# Side-chain swaps in a nanobody against a Serratia enzyme

The target is a putative quinol monooxygenase from Serratia.

Target sequence: MEVRVIATLQAKPDSIEVVSDAVHEIIEASRLEVGNLQYDLHRDMDQPGTFVFFERWASSEALEKHNATEHFKRFVSQVDGKLEALDIKKLKKIA

Starting nanobody, numbered sequentially along its chain: QVQLVESGGGLVQPGRSLRLSCAASGYISIIDLLAWYRQAPGKQRELVASIYMDILTVYADSVKGRFTISRDNGKNTVYLQMNSLKPEDTAVYYCNVNNSDYWGQGTQVTVSS

All structures and binding outcomes here are computational predictions, and none has been measured.

## Round 1

With D32N+M53N, predicted binding is weaker than for the starting design, our first reference. The binder's Asp32, in CDR1, forms a salt bridge with target Lys90, while its Met53, in CDR2, grazes target Asn67. Neutral asparagine cannot keep that charge pairing, but the variant has no reliable pose, and either swap could be responsible.

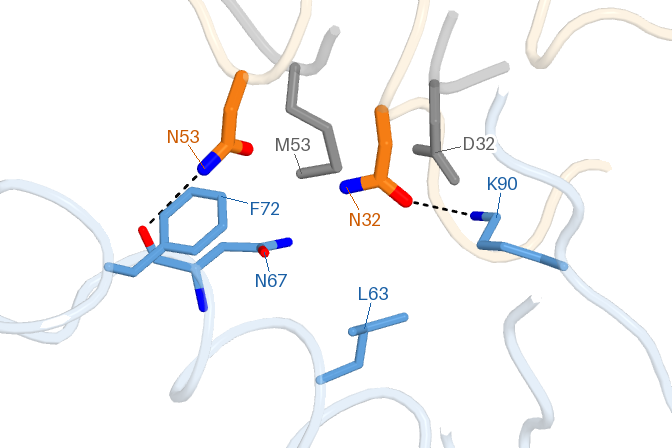
D32N+M53N near target Leu63, Asn67, Phe72 and Lys90, with old side chains gray, new ones orange and target residues blue. Each close-up shows one of several predicted models, with close polar atoms joined by dashes; only those that persist from model to model count as bonds in the text.

## Round 2

L33H sends computed binding sharply down. The binder's Leu33, in CDR1, lightly touches the target strand at Leu86, Asp87 and Ile88. The histidine variant cannot be placed with confidence; a polar ring may suit this largely greasy spot poorly.

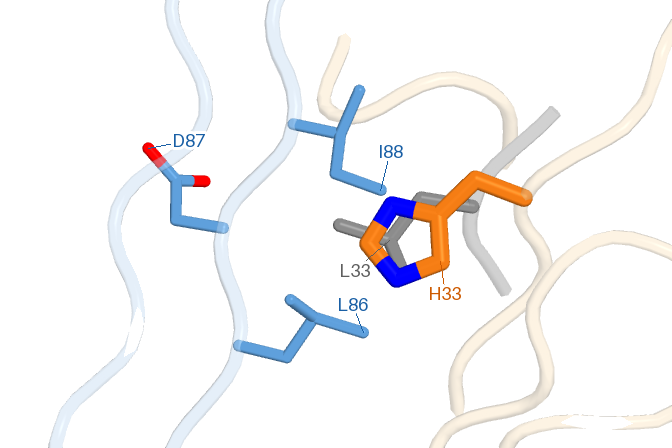
L33H beside target Leu86, Asp87 and Ile88.

## Round 3

Y52A+I55G scores far below the reference. In CDR2, Tyr52 hydrogen-bonds to target Asn67 and rests against Leu86 and Ile88, while the binder's Ile55 meets target Phe72. No dependable pose remains, plausibly because the pair strips away so much hydrophobic surface.

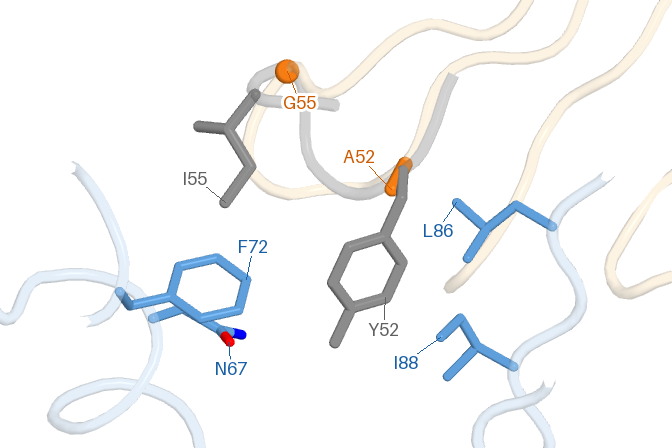
Y52A+I55G overlaid on the reference pose, with target Asn67, Phe72, Leu86 and Ile88.

## Round 4

L33Y+N99H is expected to hurt binding. The binder's Asn99, in CDR3, hydrogen-bonds to target Asp87, on the strand that its Leu33 brushes. Two rings could crowd this strand, though the variant's placement is too uncertain to tell.

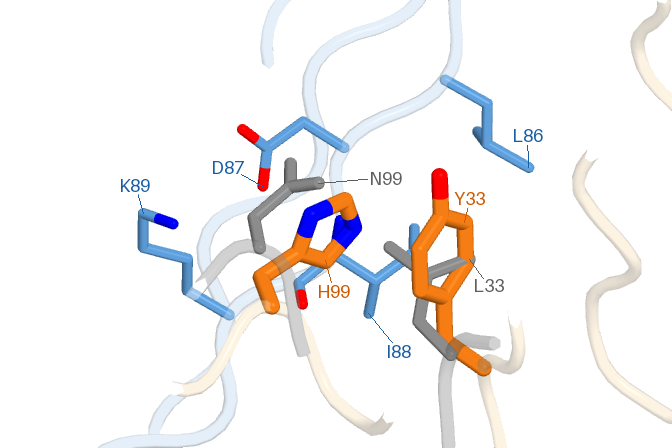
L33Y+N99H along target Leu86, Asp87, Ile88 and Lys89.

## Round 5

I30E+N99S is predicted to stabilize the complex and becomes the reference. The binder's Ser99 keeps the hydrogen bond to target Asp87, adds one to the backbone of Ile88, and bonds to Lys89 through its own backbone. Binder Leu33 and Leu47 also settle against target Ile88 and Ala85, respectively.

In CDR1, Ile30 had no lasting contact, and Glu30 lands near the like charge of target Glu64. The small serine fitting against the strand is the likelier benefit, but neither swap is tested alone.

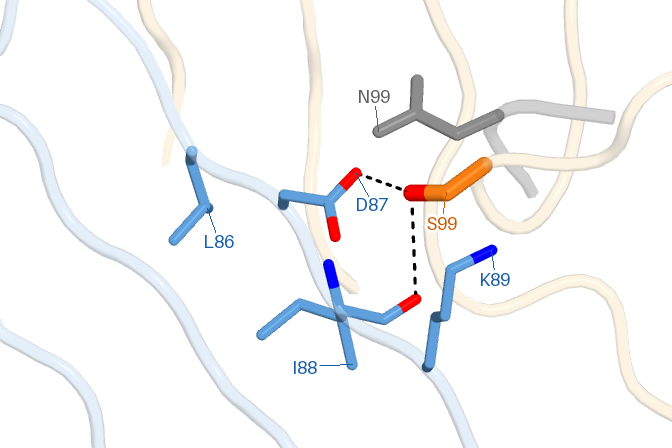
N99S beside target Leu86, Asp87, Ile88 and Lys89.

## Round 6

Predicted binding is stronger with D32L, which is carried forward. The binder gives up its salt bridge to target Lys90, but Leu32 still lies against that lysine and also reaches Leu63 and Ile88. Binder Ser29 gains contact with Lys90 too. Covering this nonpolar patch appears to be worth more than the charge pair.

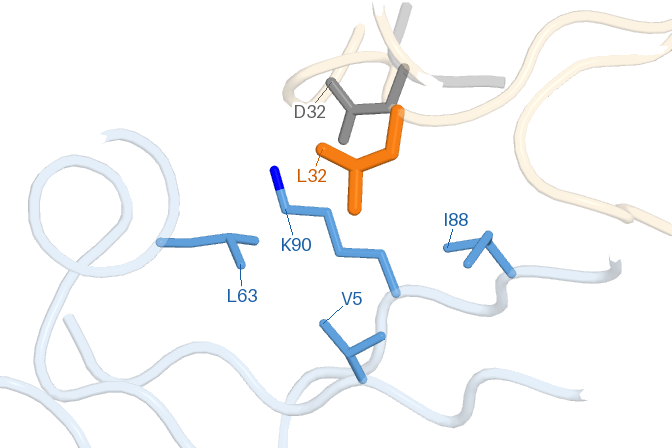
D32L among target Val5, Leu63, Ile88 and Lys90.

## Round 7

S99D is predicted to destabilize the complex severely. The binder's Ser99 hydrogen-bonds to target Asp87 and the neighboring backbone, whereas the aspartate variant finds no convincing pose. Repulsion from Asp87 is a reasonable explanation.

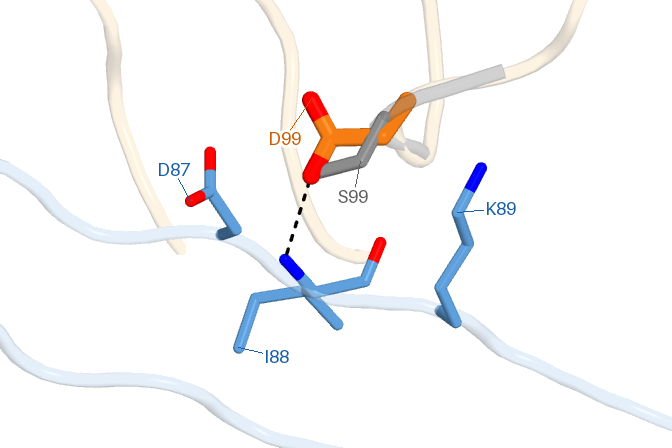
S99D near target Asp87, Ile88 and Lys89.

## Round 8

Computed binding falls steeply with L33E. The binder's Leu33 now sits snugly against target Leu86, Asp87 and Ile88. Glutamate, which yields no trustworthy pose, would put a charge beside hydrophobic residues and another acid. Together with L33H, this suggests that the site prefers a nonpolar side chain.

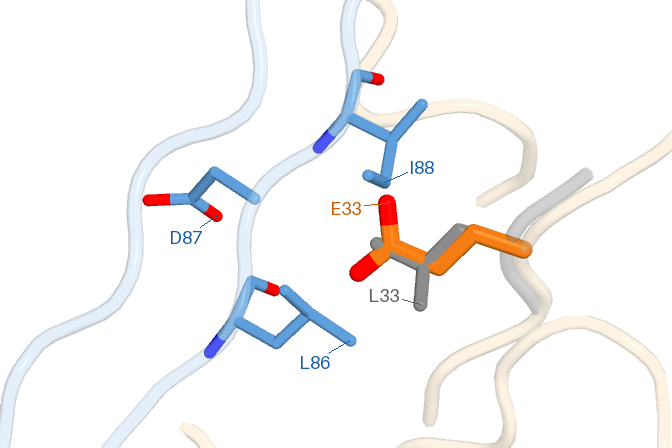
L33E overlaid on the reference pose, with target Leu86, Asp87 and Ile88.

## Round 9

Y52F scores below the reference. The binder's Tyr52 contacts target Asn67, Phe72 and Ile88 and hydrogen-bonds to Asn67. Phenylalanine keeps Phe72 and Ile88 and adds Leu86, but has no hydroxyl to make the bond. Binder Leu32 also loses touch with target Leu63. The hydroxyl may help hold the loops in position.

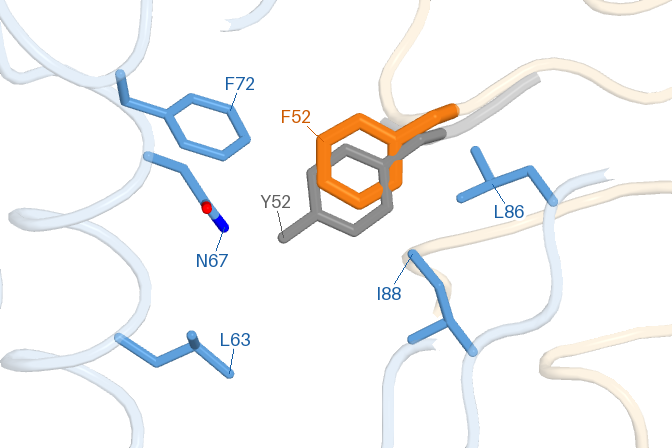
Y52F among target Leu63, Asn67, Phe72, Leu86 and Ile88.

## Round 10

With Y52H, predicted binding is much weaker. Histidine can form hydrogen bonds, but it is shorter and more polar than the binder's tyrosine. It may neither reach target Asn67 nor cover Phe72 and Ile88 well, although no firm pose emerges to confirm this.

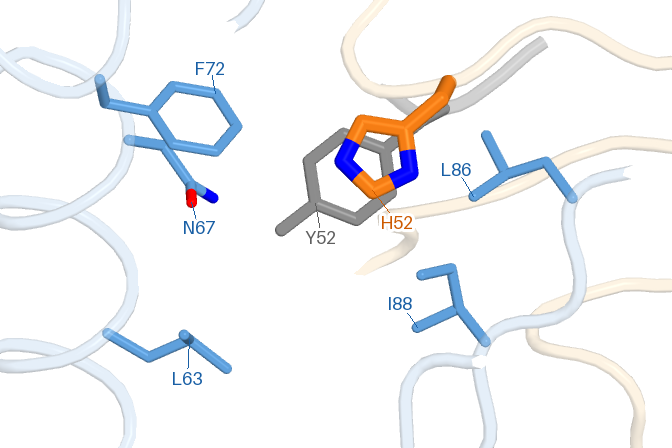
Y52H with target Leu63, Asn67, Phe72, Leu86 and Ile88.

## Round 11

Y52W+I55T lowers computed binding. The binder's Trp52 retains tyrosine's partners, including the hydrogen bond to target Asn67. Its Thr55, however, only skims target Asn67, Phe72 and Val76, where isoleucine pressed against Phe72. That looser hydrophobic contact could explain the decline, but the larger ring may also carry a cost.

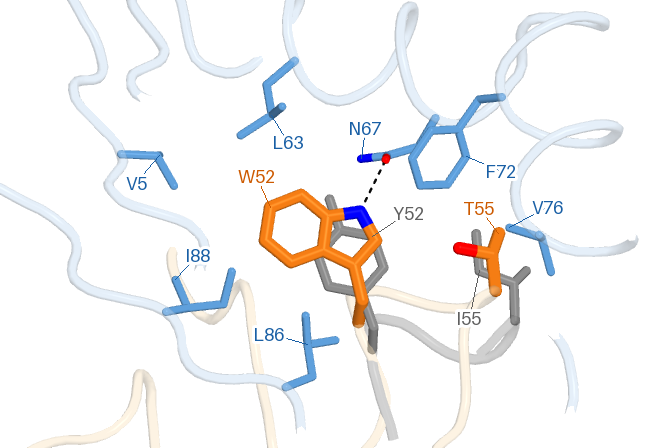
Y52W+I55T near target Asn67, Phe72, Val76 and Ile88.

## Round 12

M53Q+S99F is expected to hurt binding badly. The binder's Met53 has only a glancing contact with target Asn67, while its Ser99 is hydrogen-bonded to the strand from Asp87 to Lys89. A bulky ring with no hydroxyl at 99 is the more obvious suspect, but the pose is unresolved and the swaps cannot be separated.

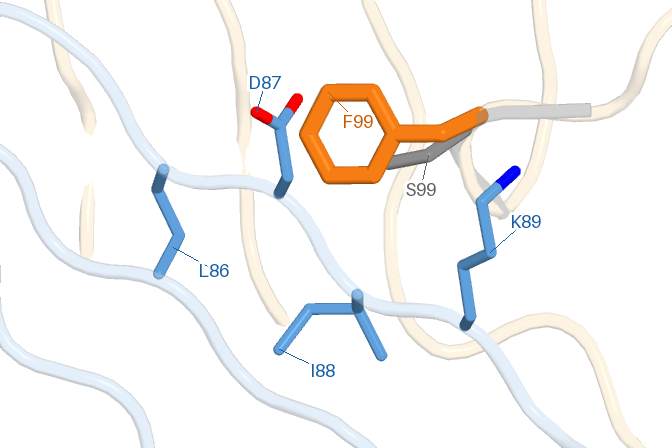
S99F overlaid on the reference pose, with target Leu86, Asp87, Ile88 and Lys89.

## Round 13

S29G+E30V leaves predicted binding about the same, and the reference stays. The binder's Gly29 has less contact with target Lys90 than serine did. Its Val30 removes the like-charge pairing with target Glu64 and keeps a backbone hydrogen bond to Lys90. These effects may cancel, or both may be small.

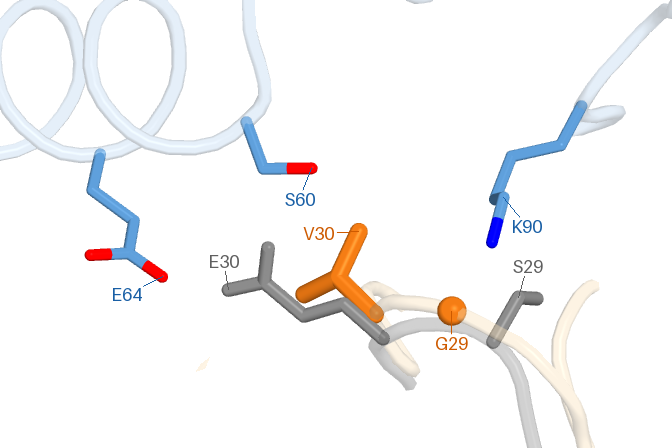
S29G+E30V near target Ser60, Glu64 and Lys90.

## Round 14

Computed binding goes up with S29D+L34M, giving a new reference. In CDR1, Asp29 touches target Lys90 more lightly than serine did, and neither leucine nor methionine at 34 has a stable target contact. The contacts do not explain the gain. Longer-range attraction to the lysine or a change in loop support is possible.

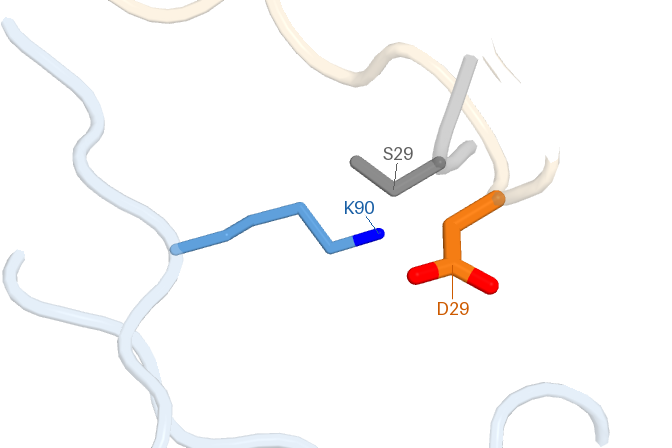
S29D beside target Lys90.

## Round 15

L32M makes predicted binding weaker. The binder's Met32 meets the same target residues as leucine, Leu63, Ile88 and Lys90, so no lost contact accounts for the result. Perhaps branched leucine fits better, or flexible methionine costs more to hold still.

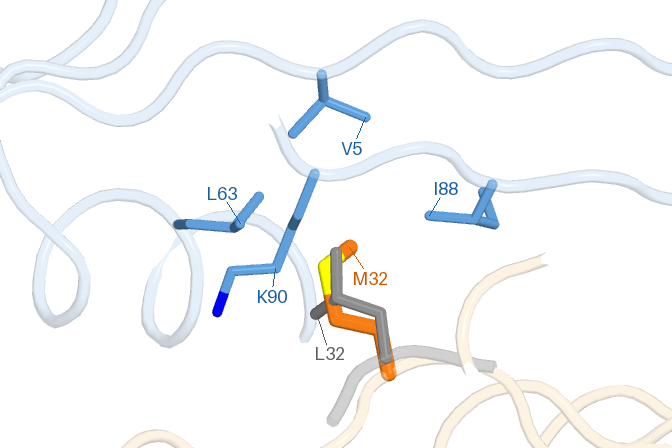
L32M among target Val5, Leu63, Ile88 and Lys90.

## Round 16

T57S scores about level with the reference and is not kept. In CDR2, Thr57 just reaches target Asp80, and serine loses that touch, while binder Val58 picks up target Ala85. The threonine's methyl group seems to matter little.

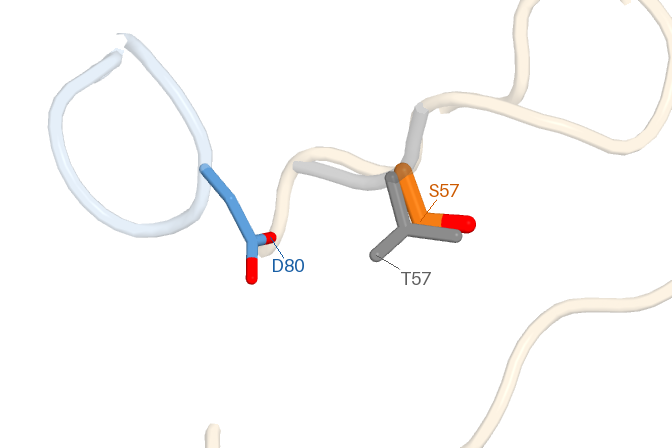
T57S near target Asp80.

## Round 17

L32D+M53L is predicted to destabilize the complex greatly. The binder's Asp32 restores the salt bridge with target Lys90 but abandons Leu63 and Ile88, and its Glu30 loses the backbone bond to Lys90. Binder Leu53 sits closer against target Asn67 than methionine did. Round 6 points to the loss of Leu32 as a cause, though Leu53 may contribute.

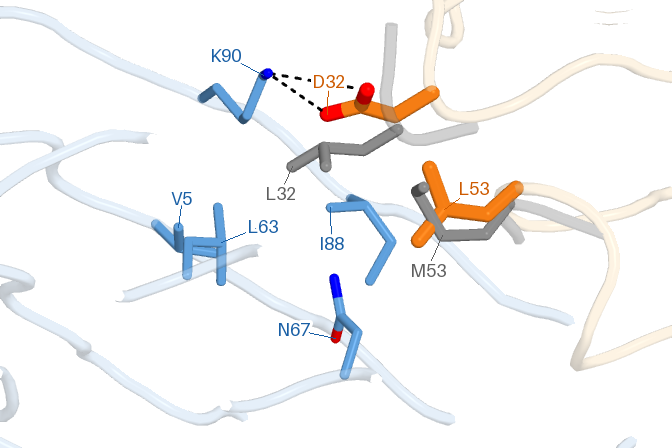
L32D+M53L with target Val5, Leu63, Asn67, Ile88 and Lys90.

## Round 18

M53P is expected to help binding and joins the reference. Where the binder's methionine grazed target Asn67, proline nestles against both Asn67 and Phe72, and binder Ile55 extends to target Val76. Proline restricts the backbone, so it may hold CDR2 in a shape that suits this helical surface.

The gain comes despite some losses: binder Leu32 and the Glu30 backbone let go of target Lys90, and binder Leu56 leaves target Val79.

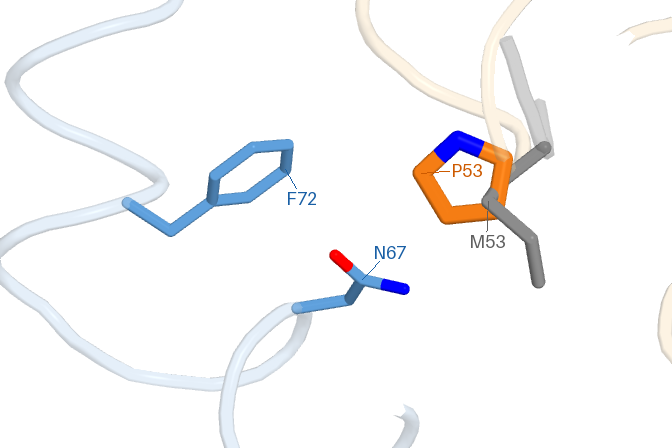
M53P beside target Asn67 and Phe72.

## Round 19

With E30Y+Y52W, computed binding drops a long way. In the current reference, the binder's Glu30 hydrogen-bonds to target Ser60 and forms a salt bridge with Lys90. Tyr30 trades these for contacts with target Leu63, Glu64 and Asn67, hydrogen-bonding to Asn67 and, through its backbone, to Lys90.

Binder Trp52 now lacks the bond to Asn67. The binder's Ile55 also loses target Phe72, and its Asp61 loses a salt bridge with target Lys12. Two larger rings may disturb the whole fit, with neither singled out.

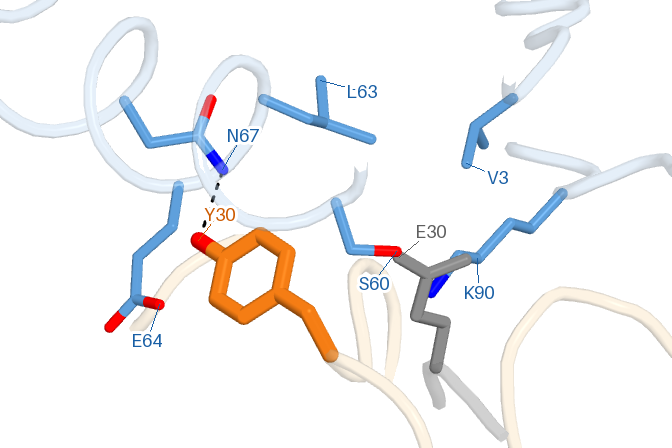
E30Y near target Ser60, Leu63, Glu64, Asn67 and Lys90.

## The resulting design

The best design is the reference from round 18, carrying S29D+I30E+D32L+L34M+M53P+N99S. It scores far above the start, and its interface is predicted with confidence.

Final sequence: QVQLVESGGGLVQPGRSLRLSCAASGYIDEILLMAWYRQAPGKQRELVASIYPDILTVYADSVKGRFTISRDNGKNTVYLQMNSLKPEDTAVYYCNVNSSDYWGQGTQVTVSS

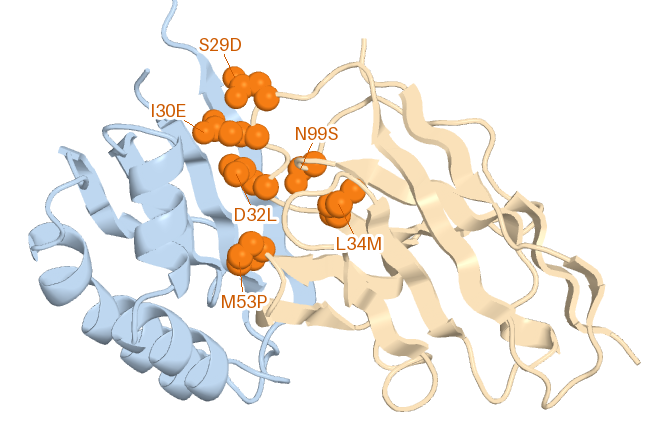
The whole final complex, with the target pale blue, the binder pale orange and side chains that differ from the start as orange spheres.

## What this target wants

The predictions favor a binder that covers the hydrophobic surface between the target's helical residues and its strand from Leu86 to Lys90. Leucine is preferred at binder position 32, against target Leu63 and Ile88, and at 33, against Leu86, Asp87 and Ile88. In CDR2, Tyr52 offers both a ring for packing and a hydroxyl for target Asn67, and compact Pro53 fits against Asn67 and Phe72. The binder's Ile55, Leu56 and Val58 extend the nonpolar cover over target Phe72, Val76, Leu86 and Leu83, although none is varied alone.

Polar contacts complete the modelled interface. At binder position 99, small, neutral serine hydrogen-bonds to target Asp87 and the adjacent backbone. The binder's Glu30 pairs with target Lys90 and its framework Asp61 with Lys12, though their separate value is untested. Binder position 57 appears to tolerate a small change.

The predictions argue against an acid at binder positions 32, 33 or 99, histidine at 33 or 52, and removing the hydroxyl of Tyr52. Large rings at 99 and smaller side chains at 55 are also suspect, but only on evidence from paired swaps. At position 32, hydrophobic fit is favored even at the price of a salt bridge.